Student: The target is a BRCT domain-containing protein from Ixodidae, the hard ticks. The site mixes proline-rich loops and nonpolar side chains with charges of both signs. How does a small binder cover the greasy parts while satisfying the polar ones?

Tutor: We can explore that with a 71-residue minibinder. All the structures and binding outcomes here come from computation, and none is measured.

Student: The target sequence is: MFTGLADTTGEESLGGLMAASPSTCTHLVTDKFRRTVKALSCIAKGIPILSMAWLDSCRASGSFIDHTPFLLKDKAAEKTMKFNLEATLGRAASEGGILNGWSLHATPNVLPPPQDMKEIVSCAGGKYLAKMPTRYADKTVIVSCEEDRRTLAQAKKSRIPVVTAEFVLSGLLRYQLDVEKHTLT

The starting binder is: MTEKERKFLQKYGLSPKTEKELREQAKNKEDAEIAYRIYERAYENPDAYLVDPEYAKRAMEVFKELYKELS

Computed backbone of the complex, before any changes:
């Protein structure tokens, strides 16, 4: 399996261990869609996700060619994860960051880990809060999990919404934010 | 998860890094062991950690080798 980031300015990062930051790349190239931090960060920025055939055709032509026919088509992943990759990438590209205007804090035991959640949130245009908010504000949420429930007493008193990670992860895939659906109960 | 493992995850996360960057995360045998255990857990639970399991396995190998090299 191959996954890599490509940069049309002549720089290219291939393979998972040597991936360039999504903030500096123009394309993600992979043979299979996986819900990874890298893939979600690319989706958040509207970076196209392409099949390996695009790279093969670029090498054959000696230049970077139109990537549109090479959008990754992984129907099984789209069915399993209930999203439409082409539609989501189109909206991310035309509408900007889905988390613009949102502020999020992730508690310590959230998966993906808080540092990776921060990367995804930042790529999606959101503000990552290093400390747990103590006062209600519009579009401010705490991403948490059952393991961290005992740290949430003040947030509950202040009526700050507490959500699972799926608020961010599924929200990016489907380009749809839903606090109520993903409330940590 | 131990407090040291949690602090490692808070500081570095598991988003893909180069071998050079991975090696910079462990300055002694204890750090390398902590990193190895975290990547092993991610390898066993890739959907929860949002990692590519092939990357997680390669990261485990990096920290296994680094452990042998450190004092």
């Amino acid at each position: 399996m191959f996954t890599g980031l490509a940069d049309t300015t002549g720089e290219e990062s291939l393979g998972g261990l040597m991936a360039a930051s999504p903030s500096t790349c123009t394309h993600l190239v992979t043979d299979k869609f996986r819900r990874t931090v890298k893939a979600l960060s690319c989706i958040a920025k509207g970076i196209p996700i392409l099949s390996m055939a695009w790279l093969d055709s670029c090498r054959a032509s000696g230049s970077f060619i139109d990537h549109t026919p090479f959008l990754l088509k992984d129907k099984a992943a789209e069915k399993t994860m209930k999203f439409n990759l082409e539609a989501t990438l189109g909206r991310a590209a035309s509408e900007g960051g889905i988390l613009n205007g949102w502020s999020l804090h992730a508690t310590p035991n959230v998966l993906p880990p808080p540092q990776d959640m921060k990367e995804i949130v930042s790529c999606a245009g959101g503000k990552y809060l290093a400390k747990m908010p103590t006062r209600y504000a519009d579009k401010t949420v705490i991403v948490s999990c059952e393991e961290d429930r005992r740290t949430l007493a003040q947030a509950k008193k202040s009526r700050i919404p507490v959500v699972t990670a799926e608020f961010v992860l599924s929200g990016l895939l489907r380009y749809q934010l839903d606090v109520e659906k993903h409330t940590l109960t | 998860m131990t407090e040291k493992e949690r602090k490692f995850l808070q500081k570095y996360g598991l988003s893909p890094k180069t071998e050079k960057e991975l090696r910079e995360q462990a300055k002694n045998k204890e750090d390398a062991e902590i990193a190895y255990r975290i990547y092993e857990r991610a390898y066993e639970n890739p959907d929860a950690y949002l990692v590519d399991p092939e990357y997680a396995k390669r990261a485990m190998e990096v920290f296994k080798e680094l452990y042998k090299e450190l004092s």

Where do they meet?

Tutor: The binder's L50 nestles among the target's R35, T36, V37, P112 and L169, with a backbone hydrogen bond to V37. Binder Y49 lies against target L111 and P113, L9 against P113, R6 against P108, P53 against R34, and Y55 against L17. In a binder loop, L14 and S15 make backbone hydrogen bonds to target D116, and S15 also bonds to E119. Each mutant is built on the best design so far and compared with it.

Student: What does L50→R do to binding?

Tutor: Binding is predicted to become much weaker. The model can no longer place the binder with confidence. This loop leucine sits against largely nonpolar surfaces, so arginine probably brings a charge that is costly to bury, and brings it close to the target's positive R35.

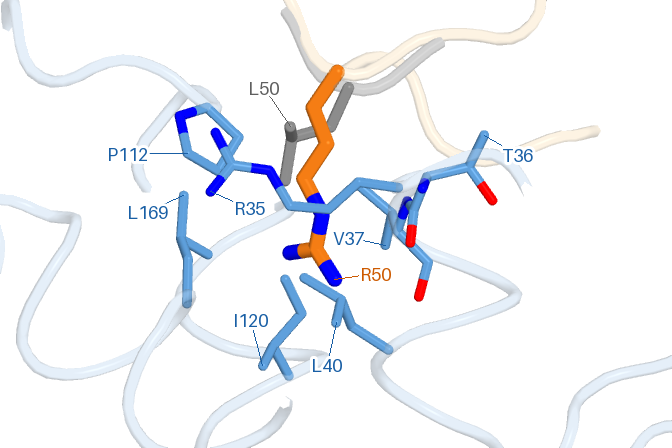
L50→R overlaid on the earlier pose, with the old side chain gray, the new one orange, and target residues including R35, V37, P112 and L169 blue. In every panel, a dashed line is a polar contact in that particular model; the text counts only contacts that most of the models share.

Student: How does predicted affinity change with A59→Y?

Tutor: It falls sharply, and the binder adopts a different pose. Neither residue at this helix 4 position has a steady target contact. The large ring may disturb the binder's own packing, but the contacts don't tell us.

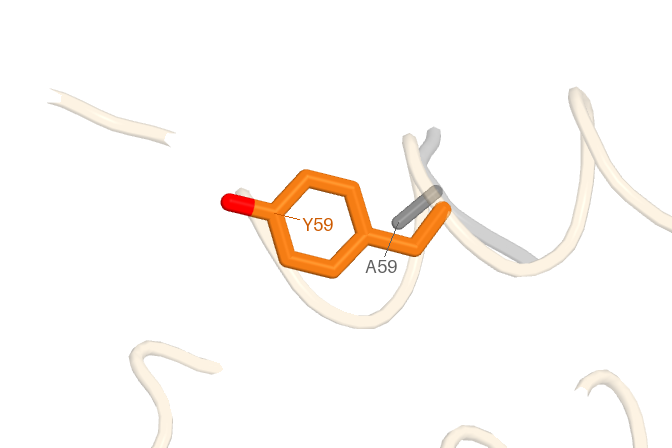
A59→Y with the old binder overlaid on the new pose and no target residue near enough to draw.

Student: What should I expect from R6→E, Q10→R and D47→G together?

Tutor: Expect greatly diminished binding, with no reliable pose. In helix 1, R6 rests on target P108 and Q10 grazes P108 and Q115, while loop residue D47 brushes R35. Rearranged charges or a floppier loop could be responsible, and we can't separate them.

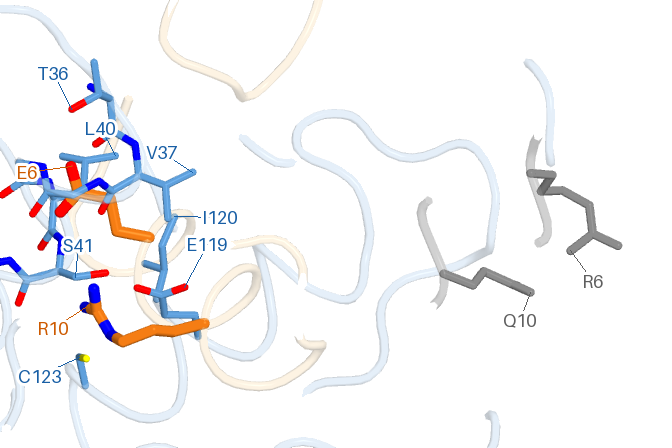
R6→E and Q10→R overlaid on the earlier pose, with target residues including V37, K38 and E119.

Student: What follows from Q10→H, L14→Y and P53→Q?

Tutor: Binding is predicted to become weaker. H10 only grazes target Q115, Y14 lies on P113 in place of the leucine's backbone bond to D116, and Q53 gives up the proline's contact with R34. The pose shifts, adding contacts that include a salt bridge from binder D52 to R34. However, R6 leaves P108 and S15 loses its bonds to D116 and E119, which suggests that the gains don't repay the loosened loop.

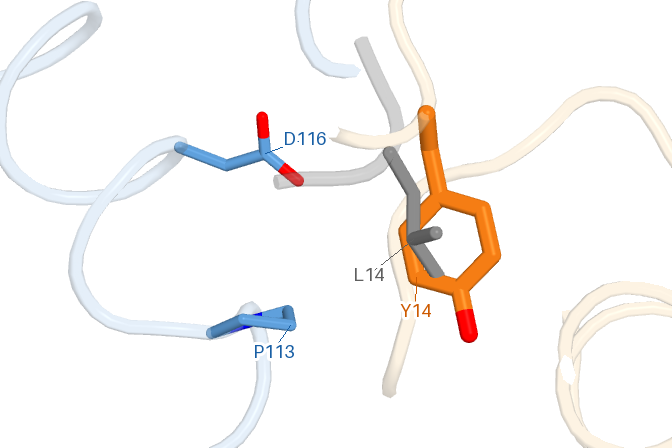
L14→Y beside target P113 and D116.

Student: And predicted affinity with D47→E, L50→D and Y55→R?

Tutor: It drops steeply, and no dependable pose emerges. Aspartate puts a charge where leucine fits against target V37, P112 and L169, making it a plausible culprit. But the mutant also replaces the ring on target L17 and lengthens the acid near R35, so the blame stays shared.

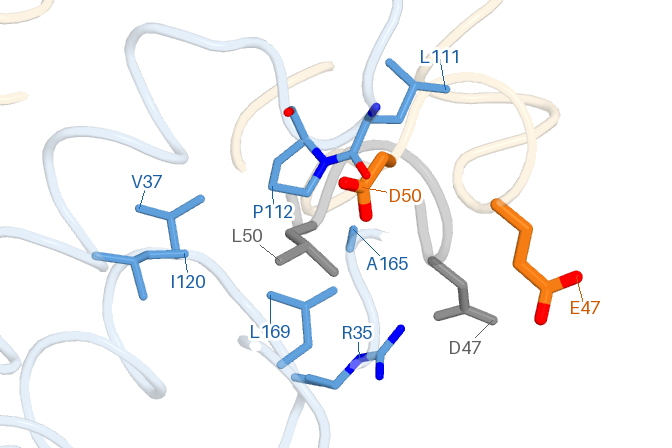
L50→D and D47→E overlaid on the earlier pose, near target R35, V37, P112 and L169.

Student: What is the expected effect of Y49→F, L50→F and R58→A?

Tutor: They are expected to diminish binding greatly, leaving the placement uncertain. F49 lacks the hydroxyl of the tyrosine on target L111 and P113, F50 is broader and stiffer than leucine, and A58 removes a helix 4 arginine that skims L17. Keeping the loop greasy isn't sufficient here. Shape may matter too, though no mutation is isolated.

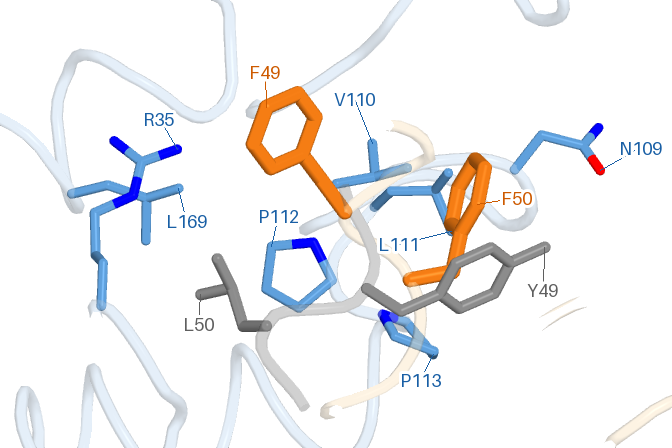
L50→F and Y49→F overlaid on the earlier pose, near target L111, P112, P113 and L169.

Student: Does T18→V affect binding?

Tutor: Binding is predicted to weaken, with a different pose. Neither side chain holds a target contact. Valine swaps a hydroxyl for a methyl, so perhaps the hydroxyl helps organize the binder's loop just before helix 2.

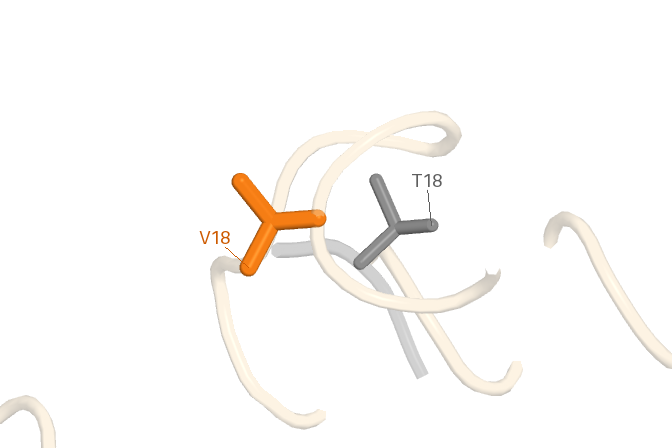
T18→V with the old binder overlaid on the new pose and no target residue within drawing range.

Student: Where does predicted affinity go with G13→F, K17→H and T18→Q?

Tutor: Far down, and the model finds no convincing pose. Binder G13 lightly touches target Q115 and D116, while K17 and T18 have no steady contacts. Glycine allows backbone turns that other residues resist, so these mutations may together distort the loop facing D116.

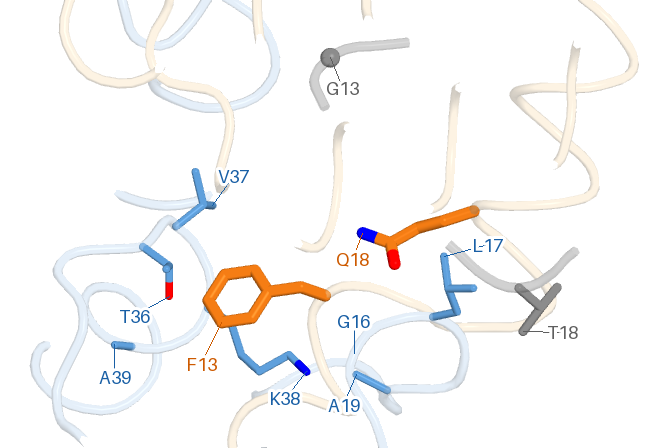
G13→F and T18→Q overlaid on the earlier pose, near target L17, V37 and K38.

Student: What do you expect of E19→S?

Tutor: Essentially no effect on predicted binding. This helix 2 position stays off the target with either residue. Binder Y49 loses its contact with P113 at no evident cost. We keep E19.

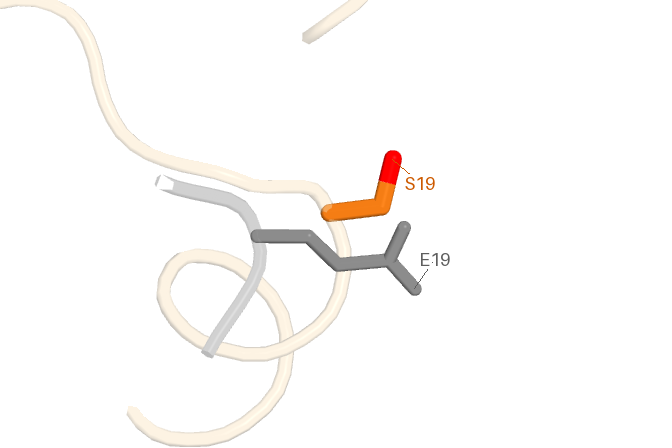
E19→S, with no target residue close enough to show.

Student: What is the consequence of G13→Y, K17→M and Y55→I?

Tutor: Predicted binding becomes much weaker. Y13 settles against target V37 and D116, M17 makes no steady contact, and I55 loses the tyrosine's hold on L17. The shifted pose adds contacts with target P108, R35 and L40, but binder L9 leaves P113, and L14 and S15 lose their backbone bonds to D116. As before, new contacts seem a poor trade for those bonds.

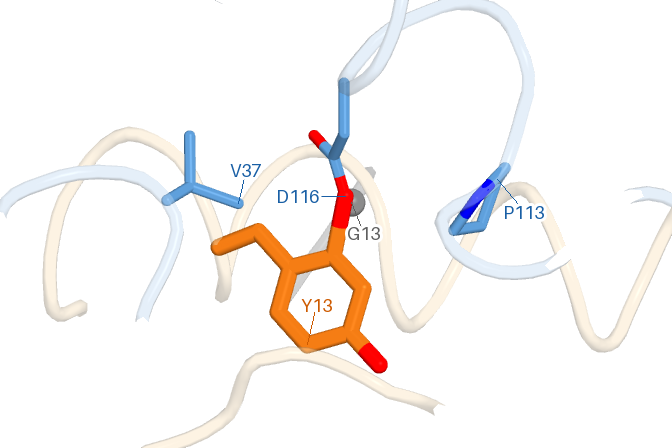
G13→Y with the old binder overlaid on the new pose, beside target V37, P113 and D116.

Student: How does predicted affinity respond to L9→K?

Tutor: It plunges, and the binder has no trustworthy pose. This helix 1 leucine covers target P113. A proline ring offers nothing to pair with lysine's charge, so a nonpolar partner probably suits it better.

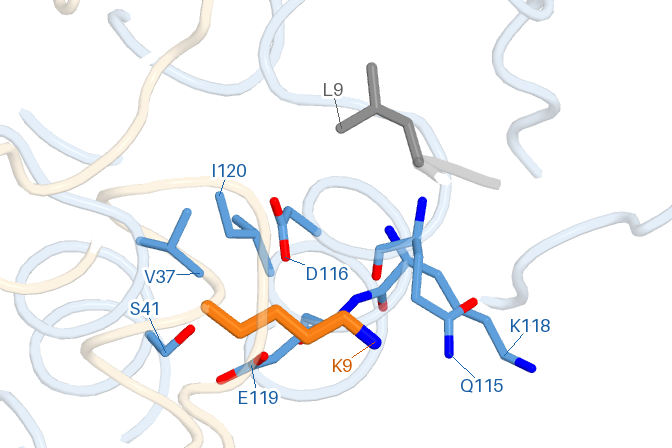
L9→K overlaid on the earlier pose, with target residues including V37, D116 and E119.

Student: Briefly, what should K11→R do?

Tutor: It is expected to leave binding about the same. Both side chains, on helix 1, merely brush target Q115, and both are positive. Binder Y49 again slips off P113. K11 stays.

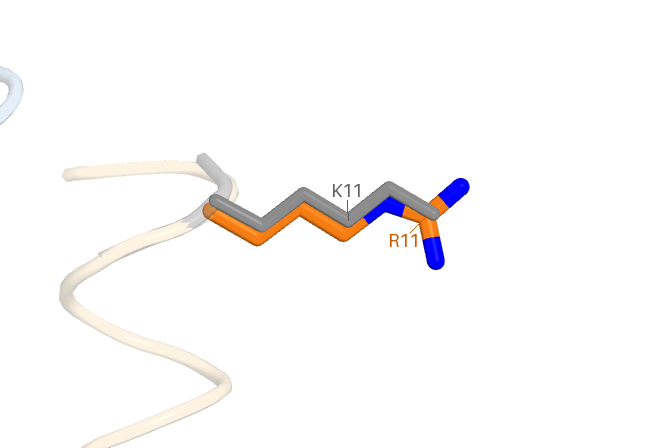
K11→R, with no target residue in drawing range.

Student: What does D52→M mean for binding?

Tutor: Predicted binding is about unchanged. The loop aspartate only grazes target R34 and T36, whereas methionine rests against both, and binder A48 gains contact with L111. Extra nonpolar contact here apparently buys little, so it isn't carried forward.

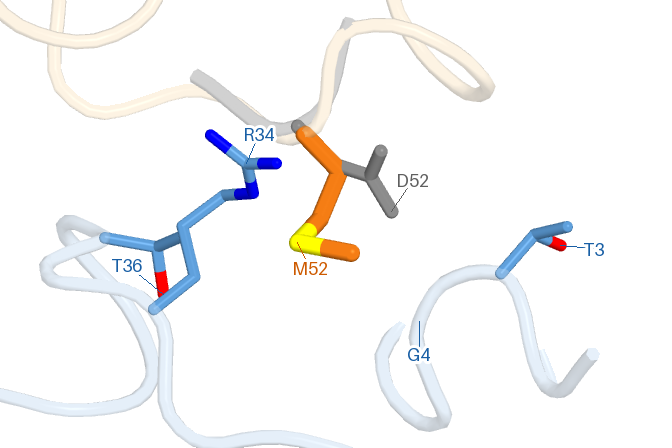
D52→M near target T3, G4, R34 and T36.

Student: What happens to predicted affinity with P16→S?

Tutor: It rises, and this becomes the best design so far. The proline skims target A19 and K38, and the serine has no steady contact. The gains appear elsewhere: binder S15 now rests on V37, and D52 forms a salt bridge with R34. Releasing proline's backbone constraint may let the loop seat better.

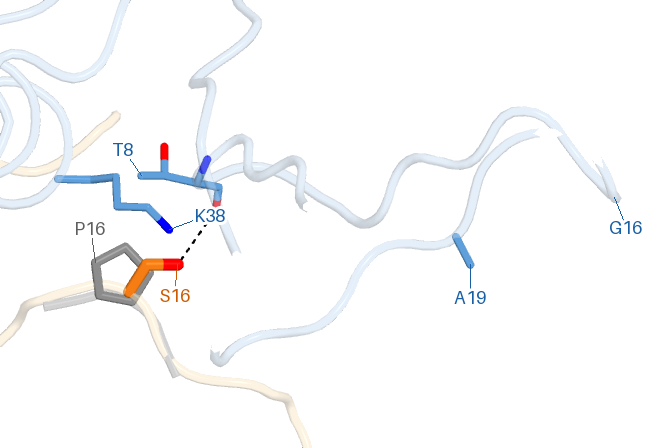
P16→S with target T8, G16, A19 and K38.

Student: With S16 in place, what is expected from L14→W, L50→N and P53→A?

Tutor: Greatly diminished binding is expected, with no credible pose. Tryptophan adds bulk where the binder's backbone bonds to target D116, asparagine puts a polar amide against P112 and L169, and alanine removes a light touch on R34. This fits the other losses of L50, without singling it out.

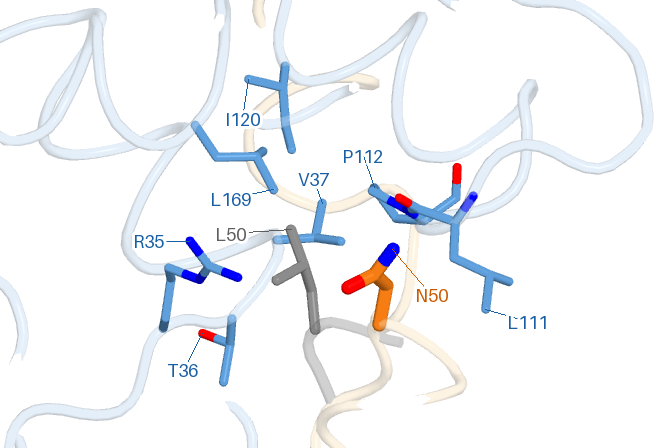
L50→N overlaid on the earlier pose, among target R35, T36, V37, P112 and L169.

Student: What does R58→F do to binding?

Tutor: Binding is predicted to become far weaker, and the pose is unresolved. R58 has no steady target contact in the best design so far, so the contacts leave this unexplained. The arginine may help support the binder's own structure.

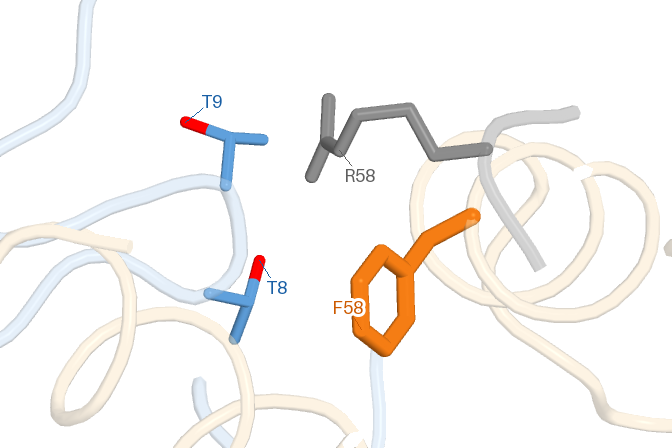
R58→F overlaid on the earlier pose, near target T8 and T9.

Student: And predicted affinity after K11→D?

Tutor: It holds roughly steady. Aspartate loses the faint touch on target Q115, while binder R6 gains a hydrogen bond to N109 and D52 lies against R34. Position 11 tolerates either charge, as you might expect at the rim. We retain lysine.

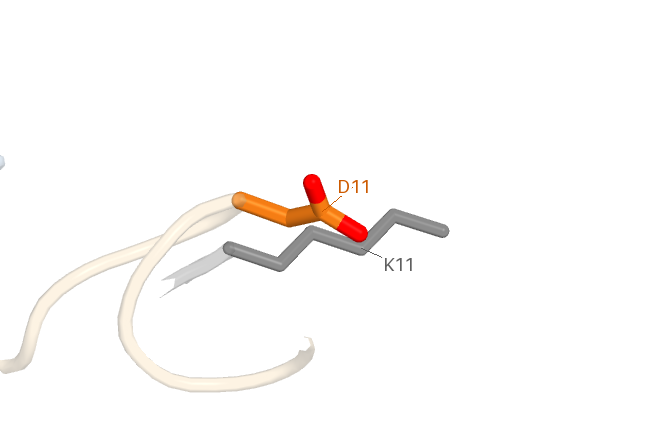
K11→D, with no target residue near enough to appear.

Student: What is the expected effect of D52→E, Y55→E and V62→I?

Tutor: They are expected to enhance binding, and we carry them forward. The longer E52 keeps the salt bridge to target R34 and also reaches T3 and T36. In helix 4, Y55 has no steady contact at this stage, whereas E55 pairs with target K38. Position 62 stays off the target. Binder E54 also pairs with R34, Q10 rests on P108, and S16 meets S21. Matching acids to this basic patch is a plausible reason, though no single mutation can take the credit.

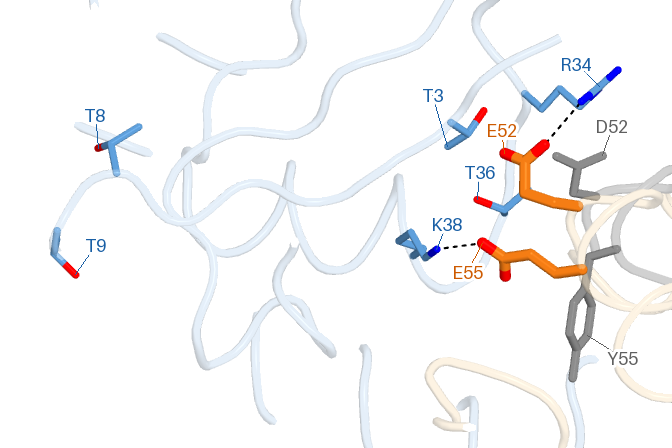
D52→E and Y55→E with target residues including T3, R34, T36 and K38.

Student: Which design is best overall?

Tutor: The one combining P16→S, D52→E, Y55→E and V62→I. It has a confidently modelled interface and is predicted to bind far better than the start.

Its sequence is: MTEKERKFLQKYGLSSKTEKELREQAKNKEDAEIAYRIYERAYENPDAYLVEPEEAKRAMEIFKELYKELS

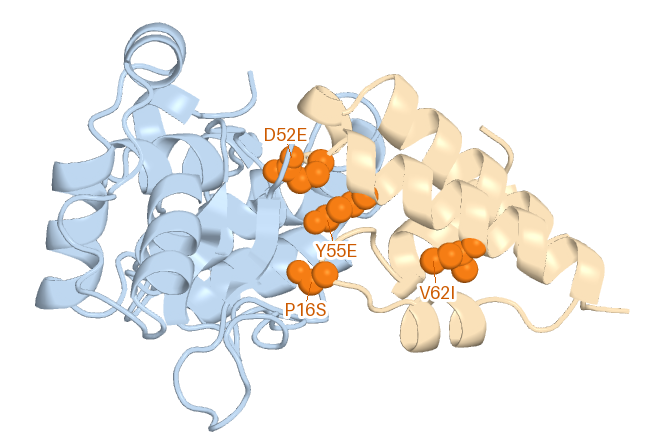
The final complex, with the target pale blue, the binder pale orange, and side chains that differ from the start as orange spheres.

Student: So what does this target want from a binder?

Tutor: The predictions favor a nonpolar center flanked by polar contacts. Keep leucine at binder position 50, against target T36, P112 and L169 with its backbone bonded to V37. Keep leucine at 9 over P113, with Y49 on L111 and Q10 bonded to the backbone of P108.

They also favor a loop that lets binder L14 and S15 make backbone bonds to D116, with serine at 16, which in the final design bonds to E119. On the basic side, they favor glutamates at 52, 54 and 55 facing target R34 and K38, alongside P53.

Binder positions 11 and 19 tolerate the changes tried. The predictions argue against positive charge at 9 or 50, aromatic rings at 58 or 59, and valine at 18. Bulky residues at 13 or 14 also look risky, although they appear only alongside other mutations.